The target was the ribosomal silencing factor RsfS from Clostridiaceae, a protein that keeps the two ribosomal subunits from joining. Its binding site combined an exposed strand surface, a neighboring loop with acidic residues nearby, and an aromatic-rich helical segment. The binder was a 93-residue minibinder that approached this site with two helices and the loop between them.

Target sequence: MINNTMETVKIIIKAIDEKKGLDIRILDINNVSNIADFFIIAHGKSTRQVKAIADEIEKSLKEKAVLLGHKEGYRDGKWILLDYIDVVVHVFTEDERAFYGVERVWKDAKDICLDNF

Starting binder sequence: MMSEEKEKEFKELIKEFFELLAELYKKGKEKGIKRENLRFLIYFESLFPEISSPEKLIEALEKLKDFVPEEFSEIVNKAANKIIKKAEEIIEQ

Backbone model:
């Protein structure tokens, strides 16, 4: 059983990587917002891949009894949001990621190095 | 539907709404609002894929104005009303 936020992040990163998710960013947002501890941002090359990434994340965390609060955007697959409360995952298509400029919006958050995973 | 010019204008309004939510995420920390009381921001962020027209943009913004805590009221009303006005102008053209 997972009992801390960092283990949740590790499982999410592994699931994204398993489905070939691209440009994975882990943002520690504690200095910027109370909404969560971490945002995880990635993209896929297609809506099908974005859905596959989200499916793998949900499957992996469900196996560890980590409950999803909200899942949104799955039908379109252009921007899927998985709210795990302390961790919020954003999986975009590349074009949707560029449109919203999520990295610019959160530029003051701390990037966490993927080498730790 | 909309001309290419109006579509570009509409998409800029969507970006303005997204940036408003980002400001509220940050303001919540400044105001010391507890994590559980910020989930409405996740809900409103989740609406973006469904905002396919200026009418739906107005609907989402009016809903945001009705739901925000008092701490956000002035910021939201000012920014949301500005975006709503621009979206109404797109509809009327």

All structures and effects on binding were computed, with outcomes judged from predicted interfaces rather than measured. Mutations always refer to the binder, and each round started from the running best.

## Round 1: F18L/E45S

F18L/E45S was predicted to bind worse. In helix 1, leucine kept the phenylalanine's contacts with target Y100 and V105 but lost W79 and V102. In helix 2, the short serine lost target L81 and only grazed W79. Reduced coverage of W79 from both sides may explain the decline.

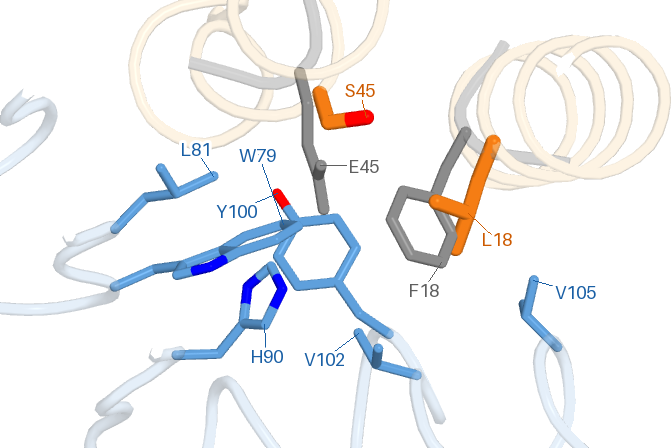
F18L/E45S near target W79, L81, Y100 and V105, with old side chains gray, new ones orange and target residues blue. The close-ups each come from a single predicted structure, whose polar contacts are dashed; the description keeps to bonds found in a majority of the models.

## Round 2: I42V/S46M

The modelled interface deteriorated with I42V/S46M. In helix 2, the smaller valine retained target I35 and L81 but no longer reached D83 or V88, while M46 added L81 to its E72 contact. Helix 1 also lost contacts with target F99 and R104. The two mutations' effects could not be separated.

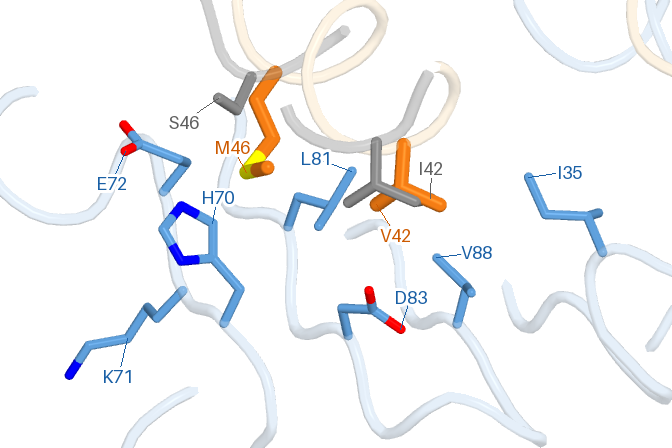
I42V/S46M with target I35, E72, L81, D83 and V88.

## Round 3: F48R

F48R was computed to be strongly unfavorable, and the binder could not be placed reliably. F48, in helix 2, had rested against target W79 and Y100. This aromatic patch probably accommodated a charged side chain poorly.

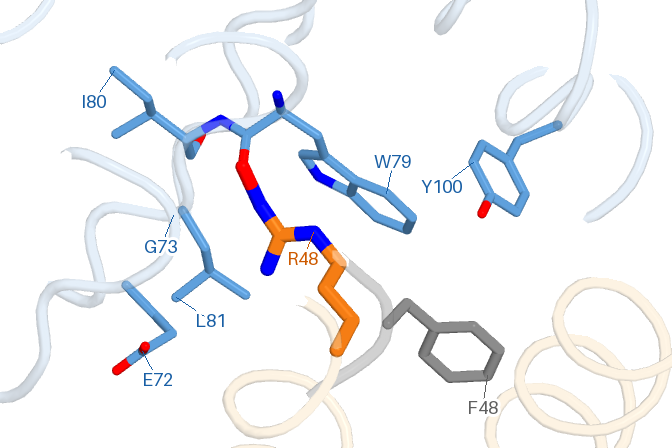
F48R beside target W79, L81 and Y100.

## Round 4: I42L

I42L was predicted to bind better and became the running best. Leucine touched the same target residues as isoleucine (I35, L81, D83 and V88), while binder K26 lost its contacts with V105 and W106. The contacts did not explain the gain, although leucine's different branching and greater helix propensity may have helped.

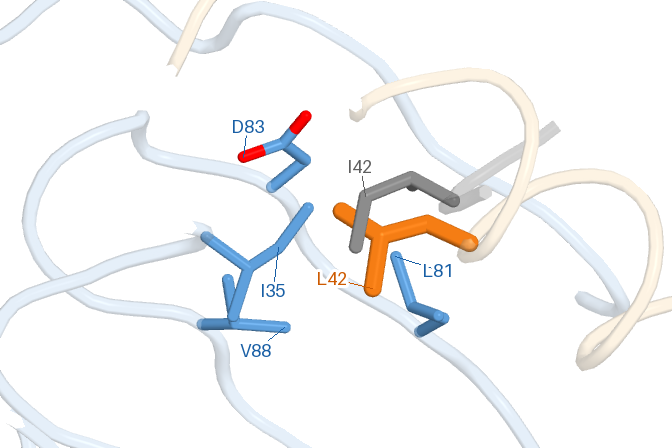
I42L among target I35, L81, D83 and V88.

## Round 5: F18I/P49E

F18I/P49E was computed to be unfavorable. I18 lost target W79 and Y100 and only brushed G101 and V105. In helix 2, E49 kept the proline's W79 contact, hydrogen-bonded to that residue's backbone and reached K78. These additions apparently did not offset the lost aromatic contacts.

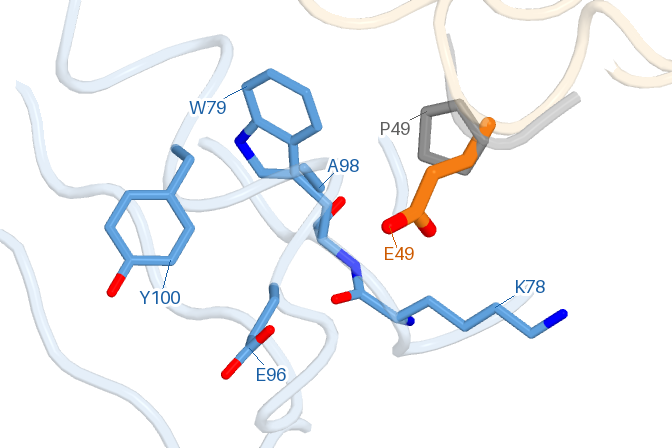
P49E near target K78, W79 and Y100.

## Round 6: E19N/R39N

E19N/R39N was predicted to bind far worse and gave no dependable complex. E19 in helix 1 had formed a salt bridge with target R104. R39 in helix 2 had formed another with D83 and hydrogen-bonded to the I35 backbone. Short, neutral asparagines could replace neither ion pair, a plausible cause of the loss.

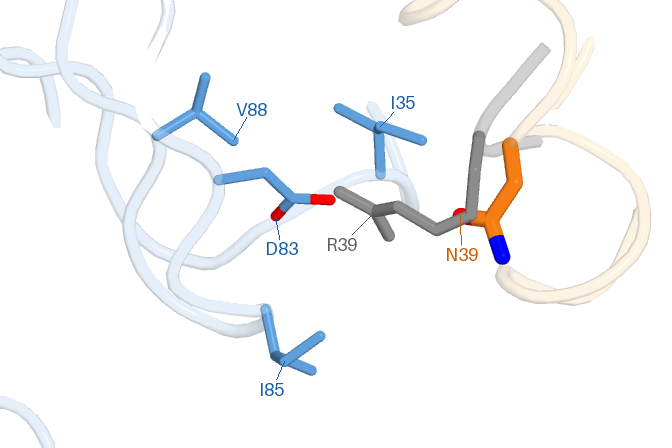
R39N with target I35, D83 and I85.

## Round 7: R35E

R35E was computed to be strongly unfavorable, leaving the binder's position uncertain. Binder R35, in helix 2, had formed salt bridges with target D37 and D86, hydrogen-bonded to the N34 and A36 backbones, and lain against I35, A36 and I85. Reversing its charge probably turned attraction into repulsion.

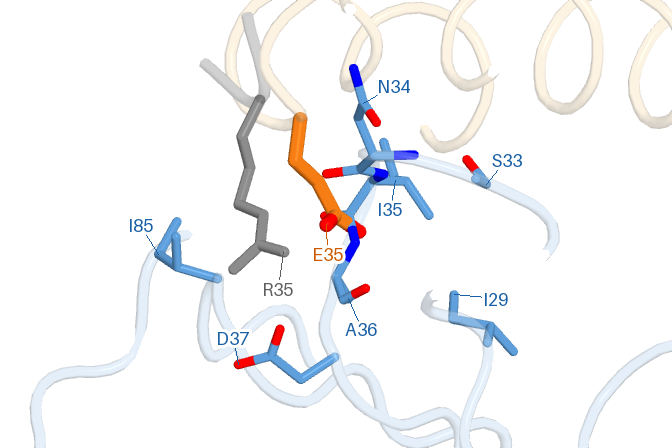
R35E, laid onto the earlier design's pose, with target N34, A36, D37 and I85.

## Round 8: K11E/E45D

The modelled interface deteriorated sharply with K11E/E45D. In helix 1, E11 still touched target F99, as lysine had. The shortened acid at position 45 lost W79 and, despite a backbone hydrogen bond to target E72, sat close to that residue's negative charge. Repulsion may have contributed, though neither mutation was tested alone.

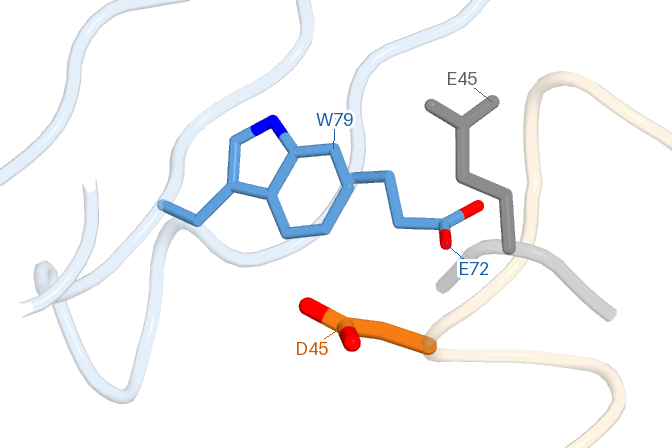
E45D with target E72 and W79, the old binder laid onto the new pose.

## Round 9: K11L/R35N

K11L/R35N was predicted to bind much worse. L11 preserved the contact with target F99. N35 hydrogen-bonded to the backbones of target N34 and I35 but lost both salt bridges and the A36 and I85 contacts. Hydrogen bonding alone seemed unable to replace arginine's charge and reach.

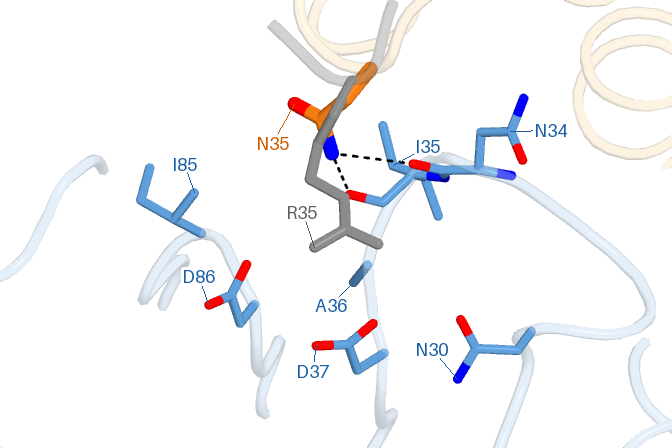
R35N near target N34, I35, D37 and D86.

## Round 10: K15S/R35Y

K15S/R35Y was computed to be highly unfavorable, with no reliable binding mode. Serine removed most of the helix 1 side chain that had touched target F99. Tyrosine offered bulk but no positive charge for target D37 and D86, consistent with the earlier losses at binder position 35.

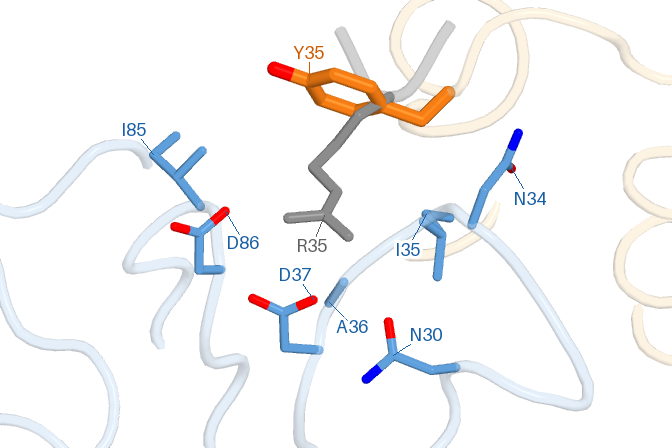
R35Y with target N34, A36, D37 and D86.

## Round 11: S46K

S46K was predicted to bind worse. Whereas serine had touched only target E72, lysine also reached W79 and L81 and hydrogen-bonded to the W79 backbone. However, binder K11, I14 and K15 all lost target F99, suggesting that the local gain came with a shift of helix 1.

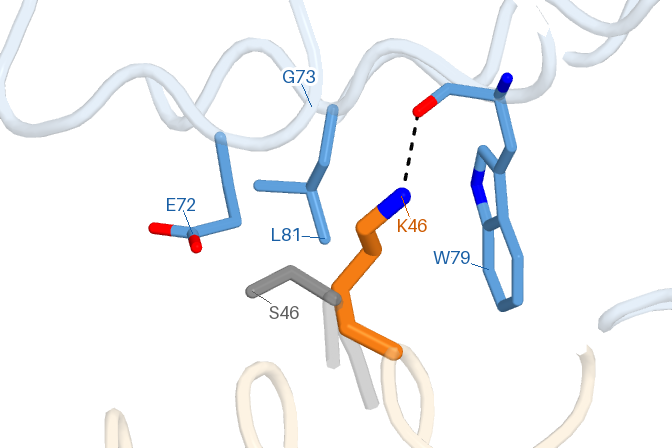
S46K beside target E72, W79 and L81.

## Round 12: K15I/S46H

With K15I/S46H, the modelled interface deteriorated. H46 added the same target contacts as lysine had, but I15 made no stable contact. Binder I14 also lost target F99, and F18 lost W79 and Y100. Extra contacts on the strands again coincided with a less engaged helix 1.

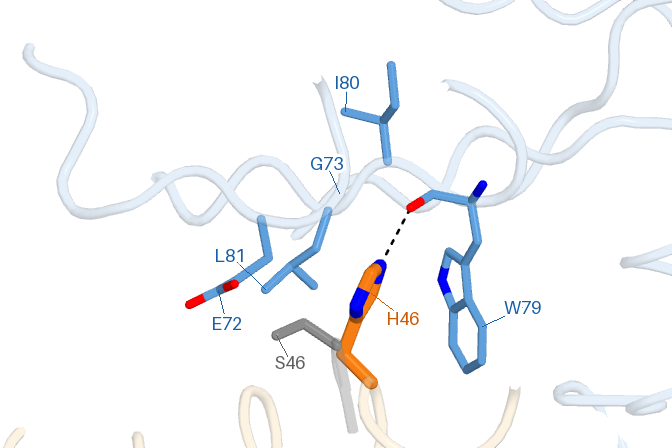
S46H beside target E72, W79 and L81.

## Round 13: I33R/R35F

I33R/R35F was predicted to bind far worse, and no trustworthy complex emerged. Binder I33, in the connecting loop, had made a backbone hydrogen bond to target N34, which need not depend on the side chain. Phenylalanine's inability to pair with target D37 and D86 was the likelier cause.

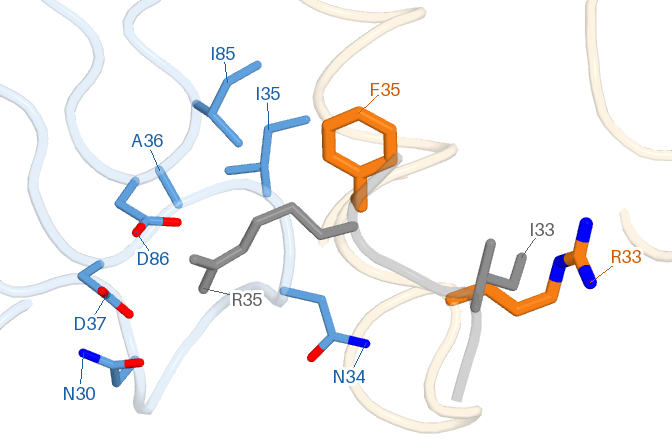
I33R/R35F, laid onto the earlier design's pose, with target N34, D37 and D86.

## Round 14: F18L/F48L

F18L/F48L was computed to be favorable and became the running best, retaining I42L. L18 kept target Y100 and V105 but lost W79. L48 maintained both W79 and Y100, and binder P49 gained Y100, so the patch did not appear to need aromatic partners. F18L had been part of an unfavorable pair in round 1, suggesting that its effect depended on context or was outweighed by its partner's.

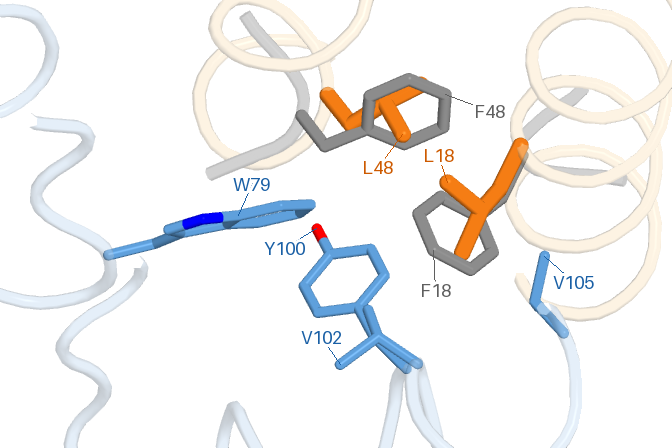
F18L/F48L with target W79, Y100, V102 and V105.

## Round 15: L18M/K29T

The modelled interface deteriorated markedly with L18M/K29T. M18 touched the same target residues as leucine. Late in helix 1, T29 hydrogen-bonded to target S33 and N34 but lost the lysine's contacts with N30, N31 and V32. Binder R35, L38 and L42 each lost a contact too, hinting at a disturbed fit around the target loop.

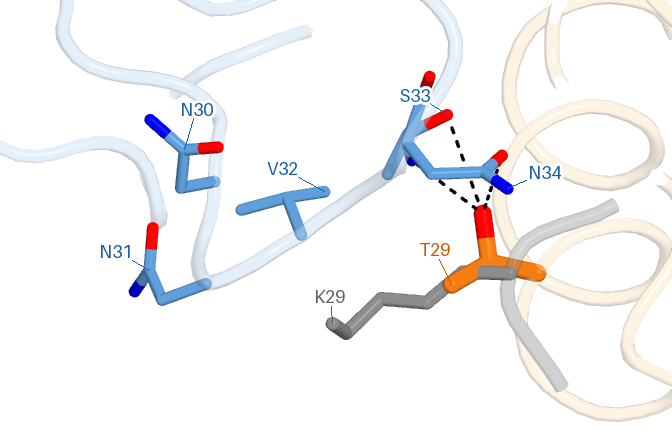
K29T along the target loop from N30 to N34.

## Round 16: I14F/S46A

I14F/S46A was predicted to bind worse. A46 preserved the contact with target E72. In helix 1, F14 kept target Y100 but lost F99, as did binder K11 and K15, while L18 lost Y100. The bulky ring may have displaced this part of the helix, despite new contacts farther along it.

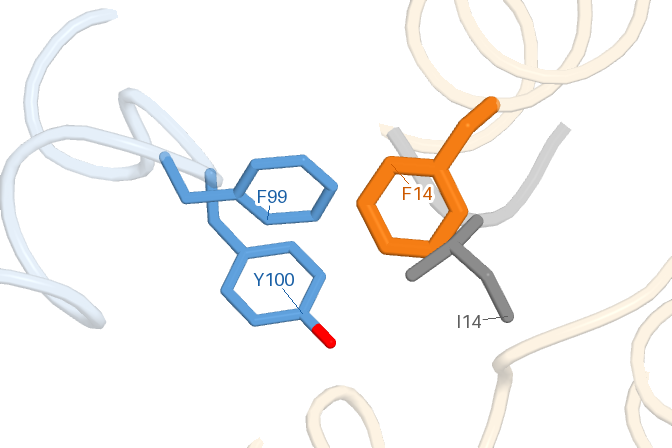
I14F next to target F99 and Y100.

## Round 17: E19D/Y25M

E19D/Y25M was predicted to bind far better and became the running best. D19 gave up the salt bridge with target R104 and only skimmed V105. M25, also in helix 1, kept the tyrosine's contacts with target I35 and W106 and its backbone hydrogen bond to S33. Binder A22 gained W106 and K26 recovered V105 and W106, although K29 lost some loop contacts. Flexible methionine may have let the helix settle against W106, but neither mutation was isolated.

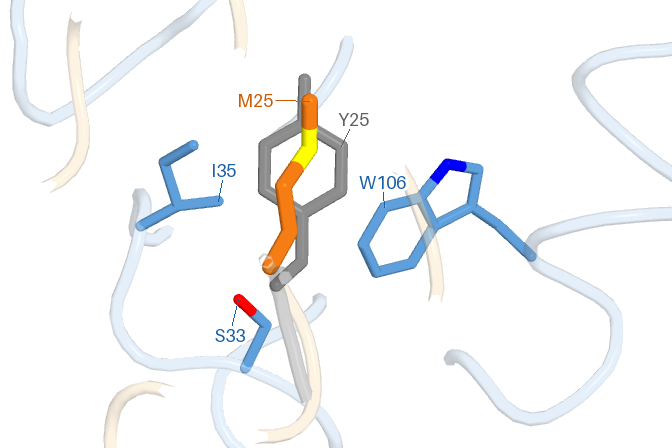
Y25M with target S33, I35 and W106.

## The resulting design

The overall best carried F18L/E19D/Y25M/I42L/F48L. It was predicted to bind far better than the starting design, with a confidently modelled interface.

Final binder sequence: MMSEEKEKEFKELIKEFLDLLAELMKKGKEKGIKRENLRFLLYFESLLPEISSPEKLIEALEKLKDFVPEEFSEIVNKAANKIIKKAEEIIEQ

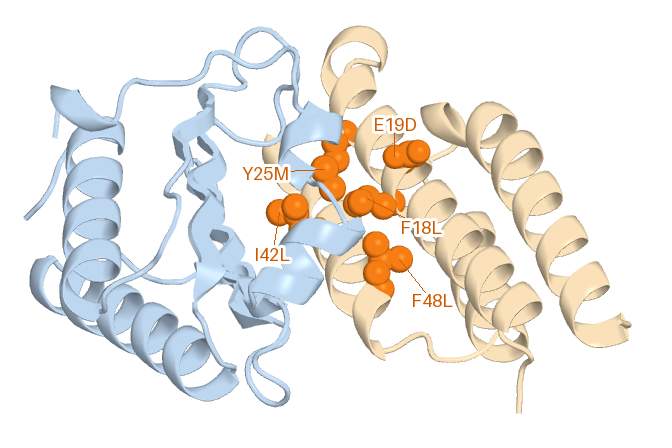
The final complex, with the target pale blue, the binder pale orange and the mutated side chains as orange spheres.

## What the target favored

The predictions most consistently favored arginine at binder position 35, facing target D37 and D86, since every variant replacing it fared far worse. R39, paired with target D83, and a long K29 beside the target loop also appeared worth keeping, though both were changed only alongside other mutations. The salt bridge to target R104 was dispensable.

On the hydrophobic surface, the predictions favored medium-sized nonpolar side chains: leucine at binder position 42 against target I35, L81 and V88, leucines at 18 and 48 around Y100 and W79, and methionine at 25 between I35 and W106. Only L42 was supported by a single mutation.

They disfavored arginine at binder position 48 and, in paired mutations, a shorter side chain at 45, valine at 42, isoleucine at 18 and phenylalanine at 14. No variant replacing S46 was an improvement. Added contacts there were not favorable when helix 1 lost its hold on target F99.